Engineer: The target is a BON domain-containing protein from an Armatimonadota bacterium: MSIVDASMTRDLRREIAKHPVDSSRLEVHVTHGVAYLRGRLDKLRGYHEDLDLGEELARIIKVLRNKPGIRDVVCEVELGGPTLRERLAAESGLRRRRQ

The starting nanobody, numbered sequentially: QVQLQESGGGLVQAGGSLRLSCAASGGTFILLTMAWFRQAPGKAREFAAGIHPVDDSTDYEDSVKGRFTISRDNAKNTMYLQMNSLKPEDTAVYYCAAVHRVGRGVRRLPSDYSYWGKGTQVTVSS

Computed backbone of the complex, before any changes:
């Protein structure tokens, strides 16, 4: 990774952190002006239950694509599925039916 | 993995209109760079129109500019091509294409796209 790529990667991570998402499992790399986003993007806990992660990711990508030196954004990010709590609640409902 | 399904092709007289649809499933639709390509008999597959995923900016091959309009409906995960003032030289199989790569504009080469529909025939009679 070049010094320029490393600096741009840090700038992109800083930009993403401004958005109301959990990016702790998101991988960000810049290589020759291409930003690669991989891993996961999750909802923040609490009051953002109706947040549309797809729309937030699209807003993030629009900002990143417009940064100087960024030619493209390649996005292979998985959007958060049900939380562990939500999965357990759904499984409890299924188990109740099975007796 | 993204699956694409075209519809709306058919036979139309010169000067007529058709609207093509491309329904997408899988992936994240709002992040897809999408395009229509067309392939006339005996010719290479060529770019016709494209639409950028996050700002809906568009690009058109010169011979269709002003006659074709590309659009998308994110709620329906569907891209459209409105084709007006059709000419016999518009006769081709029209393909929907998509890729998870967001640049500043739409991409014009078939090799830029990862996912393809099976195509829909458009035939324009004189």
């Amino acid at each position: 990774m070049s010094i320029v790529d490393a600096s741009m990667t840090r700038d992109l991570r800083r930009e993403i952190a401004k958005h109301p998402v959990d990016s702790s499992r998101l991988e960000v790399h810049v290589t020759h002006g291409v930003a690669y986003l991989r891993g996961r993007l999750d909802k923040l806990r609490g009051y953002h239950e109706d947040l549309d992660l797809g729309e937030e990711l699209a807003r993030i990508i629009k900002v990143l694509r417009n940064k100087p030196g960024i030619r493209d954004v390649v996005c292979e990010v998985e959007l958060g599925g049900p939380t562990l709590r939500e999965r357990l609640a759904a499984e409890s409902g299924l188990r109740r039916r099975r007796q | 993995q993204v699956q694409l399904q075209e519809s709306g092709g058919g036979l139309v007289q010169a000067g007529g209109s058709l609207r093509l649809s491309c329904a997408a499933s899988g992936g994240t639709f709002i992040l897809l760079t999408m395009a229509w390509f067309r392939q006339a008999p005996g010719k290479a597959r060529e770019f016709a129109a494209g639409i950028h995923p996050v700002d809906d900016s568009t690009d058109y091959e010169d011979s269709v500019k002003g006659r074709f309009t590309i659009s998308r409906d994110n709620a329906k995960n569907t891209m459209y091509l409105q084709m007006n003032s059709l000419k016999p030289e518009d006769t081709a199989v029209y393909y929907c294409a998509a890729v998870h790569r967001v640049g500043r504009g739409v991409r014009r080469l078939p090799s830029d796209y990862s996912y393809w529909g099976k195509g829909t025939q458009v035939t324009v009679s004189s």

Where does it sit?

Analyst: Its CDR1 and CDR2 lie against a target helix bearing A58, I61 and R65, while CDR3 follows the target strand at D72 to V74. Every structure and outcome here is computed, not measured.

Engineer: Would a candidate with R101T in CDR3 bind better or worse than this starting template?

Analyst: Far worse, by prediction. The arginine packs against target D72 and V74 and forms a salt bridge with D72. Threonine gives no reliable pose, perhaps lacking the reach.

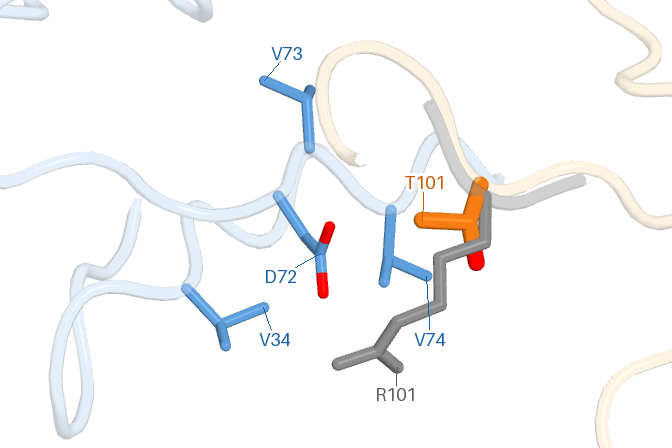
R101T overlaid on the earlier pose near target D72 and V74, with the old side chain gray, the new orange and the target blue. These views use one predicted model apiece and draw its polar contacts as dashes; the description keeps to bonds found in a majority of the models.

Engineer: Does R101L strengthen binding?

Analyst: No, predicted binding is much weaker, again without a dependable pose. Hydrophobic bulk alone apparently cannot replace arginine's long, polar side chain.

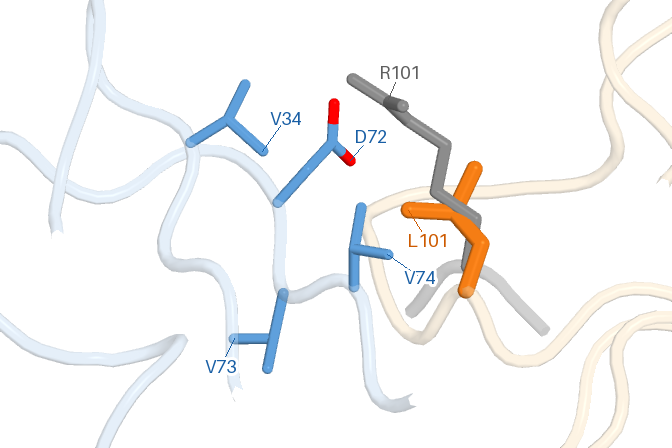
R101L beside target D72 and V74.

Engineer: Is V54A with R107K a help or a hindrance?

Analyst: A major hindrance in the prediction, leaving placement uncertain. Binder V54 covers target A58 and K62, and R107 pairs with target D72. Alanine offers less surface and lysine keeps the charge, but their effects cannot be separated.

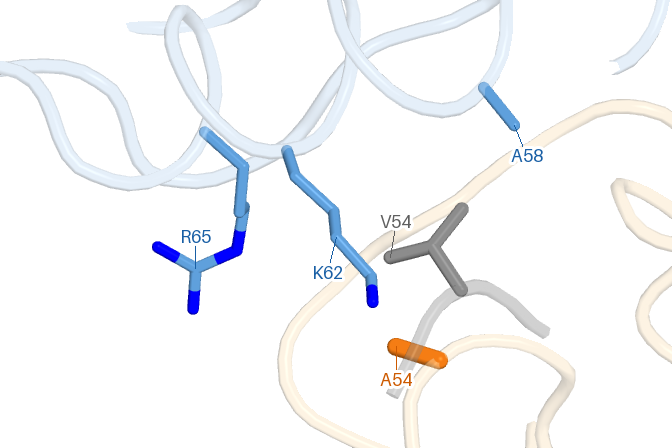
V54A near target A58, K62 and R65.

Engineer: Should I order L31F, G103A and R104D together?

Analyst: Expected binding drops sharply, and no convincing pose emerges. Binder L31 nestles against target L57, A58 and I61, G103 skims the surface, and R104 hydrogen-bonds to the target backbone. Crowding or charge reversal could be responsible.

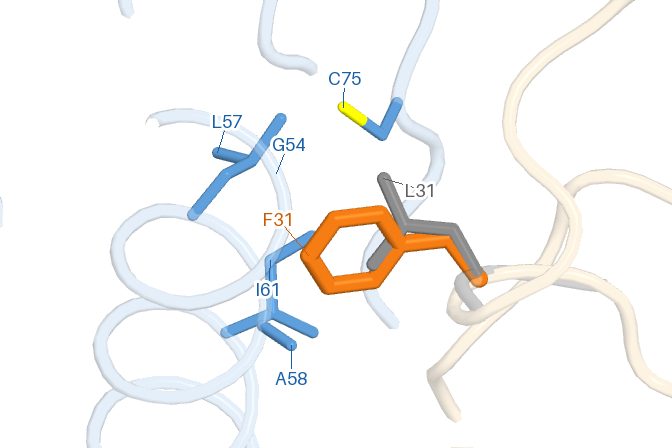
L31F overlaid on the earlier pose near target L57, A58 and I61.

Engineer: Does H52L in CDR2 tighten binding?

Analyst: Yes, in the prediction, so it enters the template. Both side chains only graze target R65, leaving the gain unexplained.

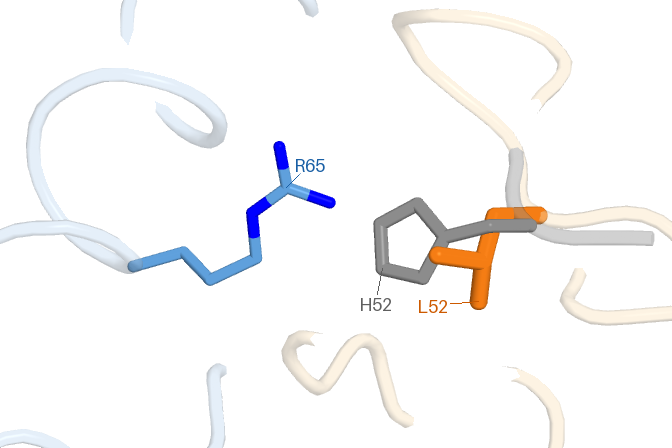
H52L beside target R65.

Engineer: Your verdict on V54I?

Analyst: Neither help nor hindrance, as modelled, so valine stays. Both pack against target A58, I61 and K62, and the extra carbon finds no new partner.

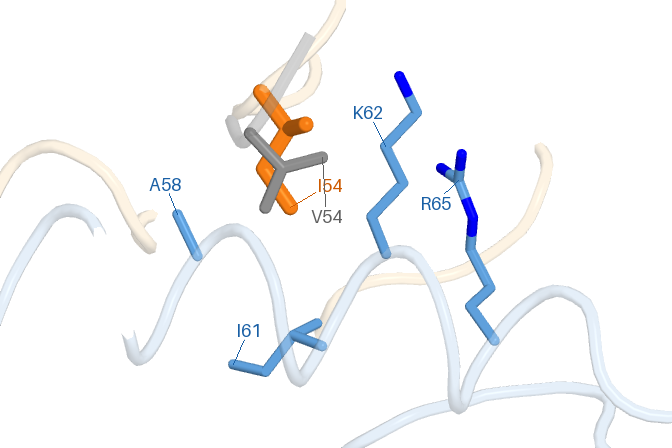
V54I against target A58, I61 and K62.

Engineer: Is S57I with H100N better or worse?

Analyst: Better; predicted binding improves, and both carry forward. Binder position 57 has no lasting target contact either way. H100 only brushes the strand, whereas N100 makes a backbone-to-backbone hydrogen bond with target C75. That may explain the gain, though neither substitution is tested alone.

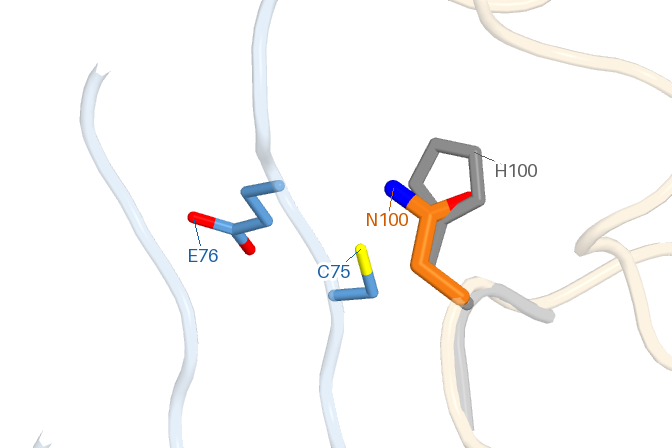
H100N beside target C75 and E76.

Engineer: Does R104S strengthen binding?

Analyst: No, computed binding weakens. The arginine hydrogen-bonds to the backbone of target R65, K67 and I70 and rests on R65 and N66, probably capping the helix end. Serine keeps none of those bonds. Binder L31 also loses target I61, and a new salt bridge from binder D55 to target K62 doesn't compensate.

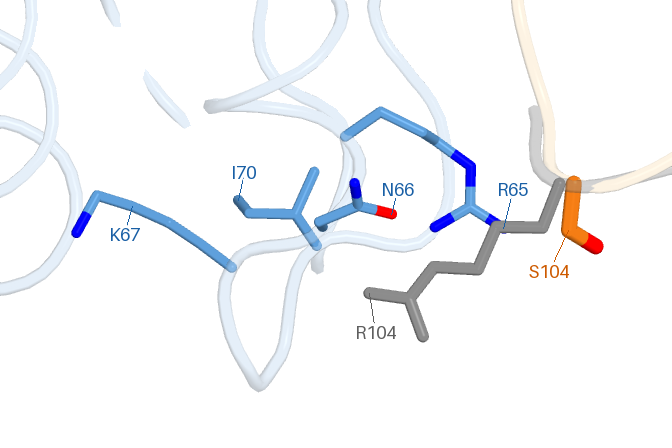
R104S near target R65, N66, K67 and I70.

Engineer: How would you judge T28L in CDR1?

Analyst: A predicted help, and it joins the template. Threonine scarcely reaches target V77 and L79, while leucine packs against L79, plausibly extending the hydrophobic interface.

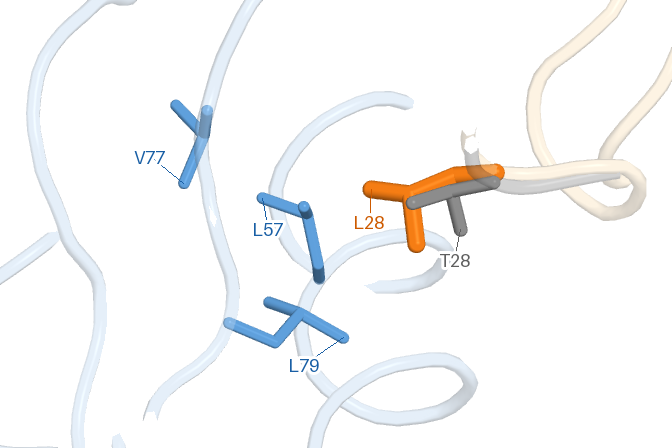
T28L near target V77 and L79.

Engineer: Is the G103Q candidate worth ordering?

Analyst: Its modelled binding falls steeply. Glutamine keeps glycine's backbone hydrogen bond to target R65 and adds packing on D72, but binder R104 loses its hold on target N66 and K67. A side chain here seems to displace that neighbor.

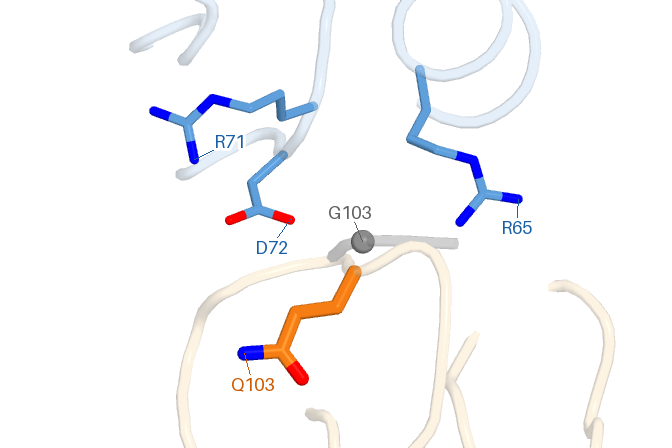
G103Q among target R65, R71 and D72.

Engineer: Do I30M, L31I and R107D together strengthen binding?

Analyst: Yes, by prediction, and the template takes all three. Binder position 30 keeps target G54 but gives up E55 and A58. Position 31 keeps target L57, I61 and C75 but loses A58. D107 has no stable contact, and the salt bridges from binder R107 and R101 to target D72 both disappear. These losses don't explain the gain, but they suggest those bridges are dispensable here.

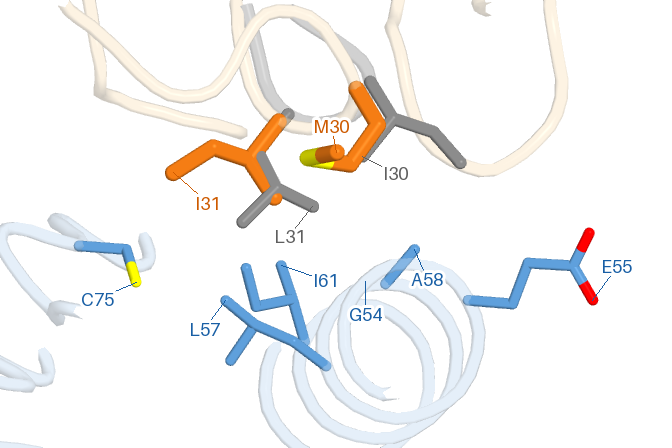
I30M and L31I near target G54, L57, I61 and C75.

Engineer: Does R104Y help or hinder?

Analyst: It hinders predicted binding. Tyrosine preserves the packing on target R65 and N66 and the bond to R65's backbone, but loses those to K67 and I70. One hydroxyl probably cannot match arginine's several hydrogen-bond donors.

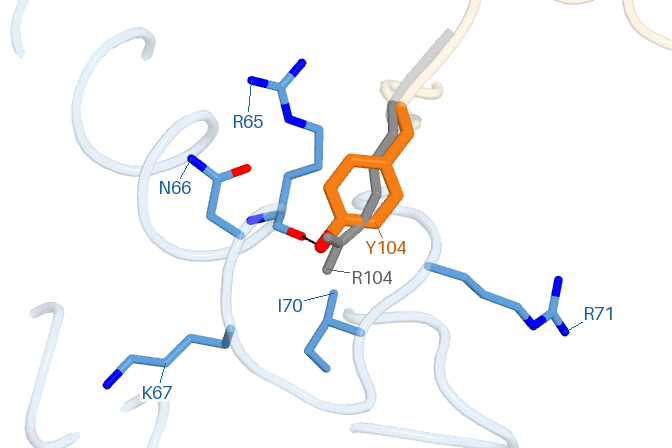
R104Y near target R65, N66, K67 and I70.

Engineer: Would L52V bind better or worse?

Analyst: About the same in the model, so leucine remains. Each merely grazes target R65, and either aliphatic side chain seems adequate.

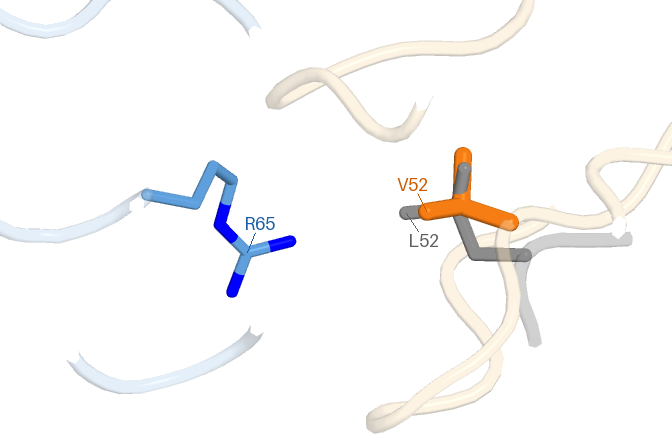
L52V beside target R65.

Engineer: Does G103D strengthen binding?

Analyst: No, expected binding is far weaker. Replacing glycine presses a negative charge against target D72, and binder R104 loses target N66. Repulsion likely contributes, but neutral glutamine also fares badly, suggesting a problem of space or backbone shape.

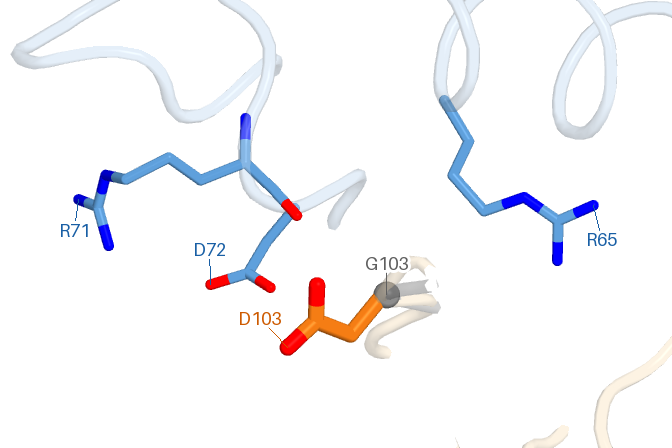
G103D among target R65, R71 and D72.

Engineer: Your call on L52Y with V54L?

Analyst: A large predicted hindrance. Tyrosine turns a glancing contact with target R65 into packing and a hydrogen bond, while L54 keeps target A58 and K62. However, binder I31 loses target L57, G103 its bond to R65, and R104 its packing on N66. Either bulkier residue might be shifting the binder.

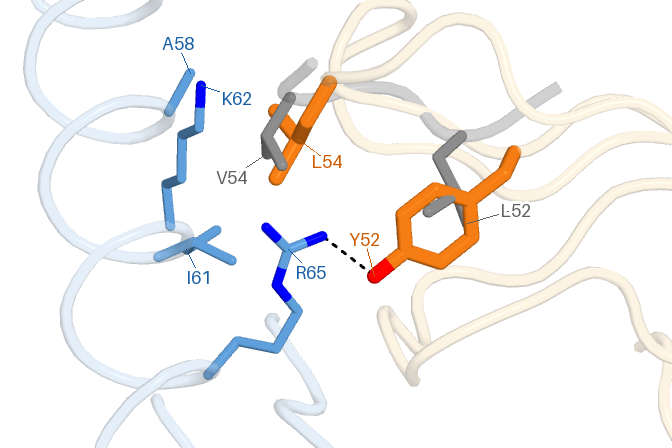
L52Y and V54L near target A58, K62 and R65.

Engineer: Should I order N100W, R101W and G103W combined?

Analyst: Predicted binding is far worse, with no trustworthy pose. The template's residues bond to target C75, pack on D72 and V74, and bond to R65, respectively. Three large rings probably overcrowd this stretch, though none can be singled out.

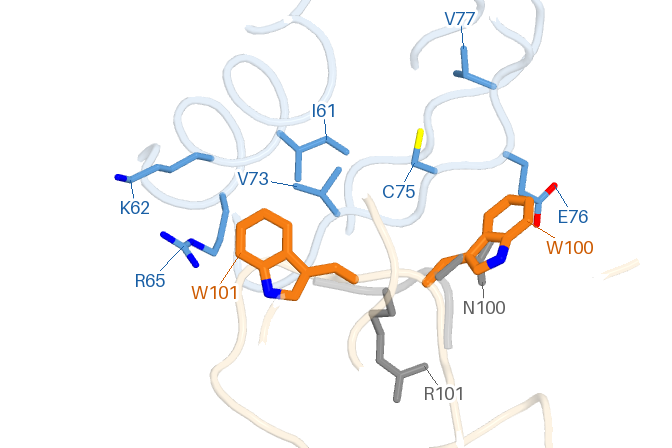
N100W and R101W overlaid on the earlier pose near target V73, C75 and E76.

Engineer: Does N100A improve binding?

Analyst: No, computed binding stays about level, so asparagine stays. Alanine loses the side-chain hydrogen bond to target C75 but keeps the backbone one, suggesting the main chain matters more.

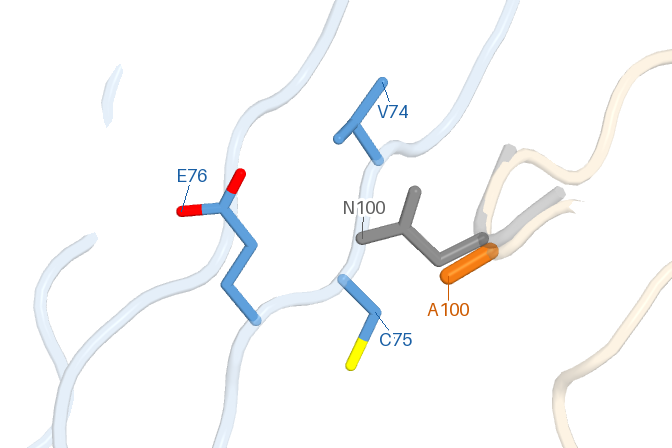
N100A beside target V74, C75 and E76.

Engineer: Is M30L a help or a hindrance?

Analyst: Neither, in the prediction, and methionine is kept. Leucine retains target G54 and adds E55 without evident benefit.

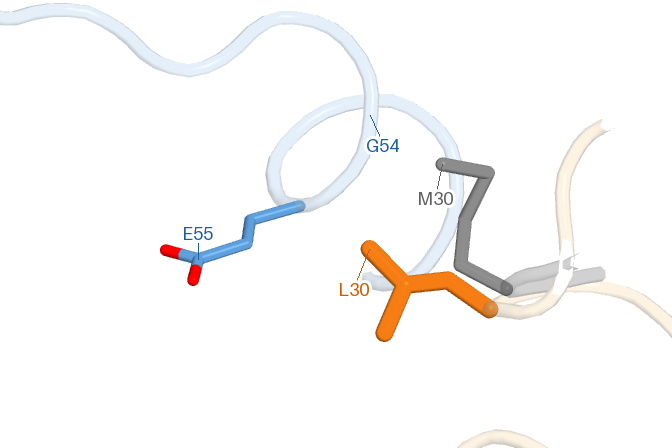
M30L beside target G54 and E55.

Engineer: Which design is best overall?

Analyst: The template carrying T28L, I30M, L31I, H52L, S57I, H100N and R107D: QVQLQESGGGLVQAGGSLRLSCAASGGLFMILTMAWFRQAPGKAREFAAGILPVDDITDYEDSVKGRFTISRDNAKNTMYLQMNSLKPEDTAVYYCAAVNRVGRGVDRLPSDYSYWGKGTQVTVSS

It is predicted to bind far better than the start, with a confidently modelled interface.

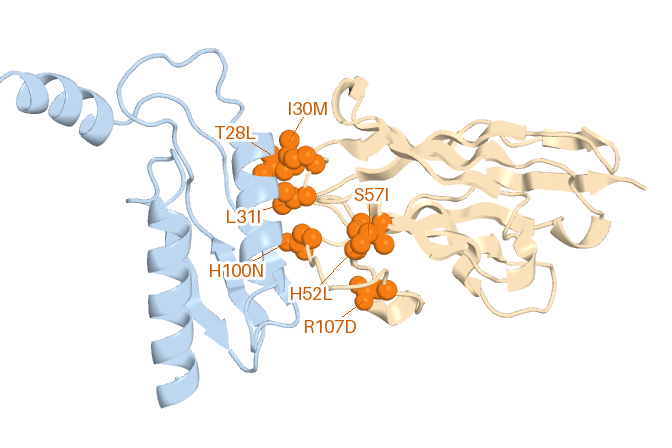
The final complex, with the target pale blue, the binder pale orange and side chains that differ from the start as orange spheres.

Engineer: What does this target want from a binder?

Analyst: The predictions favor hydrophobic CDR1 side chains: L28 on target L79, methionine or leucine at 30 on G54, and I31 on L57, I61 and C75. In CDR2, they favor leucine or valine at 52 and valine or isoleucine at 54, over target A58 and K62. Binder D55 pairs with target R65, though it is never varied.

In CDR3, they favor backbone pairing from binder 100 and V102 to target C75 and V73, with asparagine or alanine at 100. Binder R101 should stay to pack on target D72 and V74, G103 to leave room, and R104 to grip the backbone of target R65, K67 and I70.

They disfavor shorter replacements at 101, serine or tyrosine at 104, side chains at 103, and enlarging 52 and 54 together. A new contact appears to be worth little if it costs R104 its grip.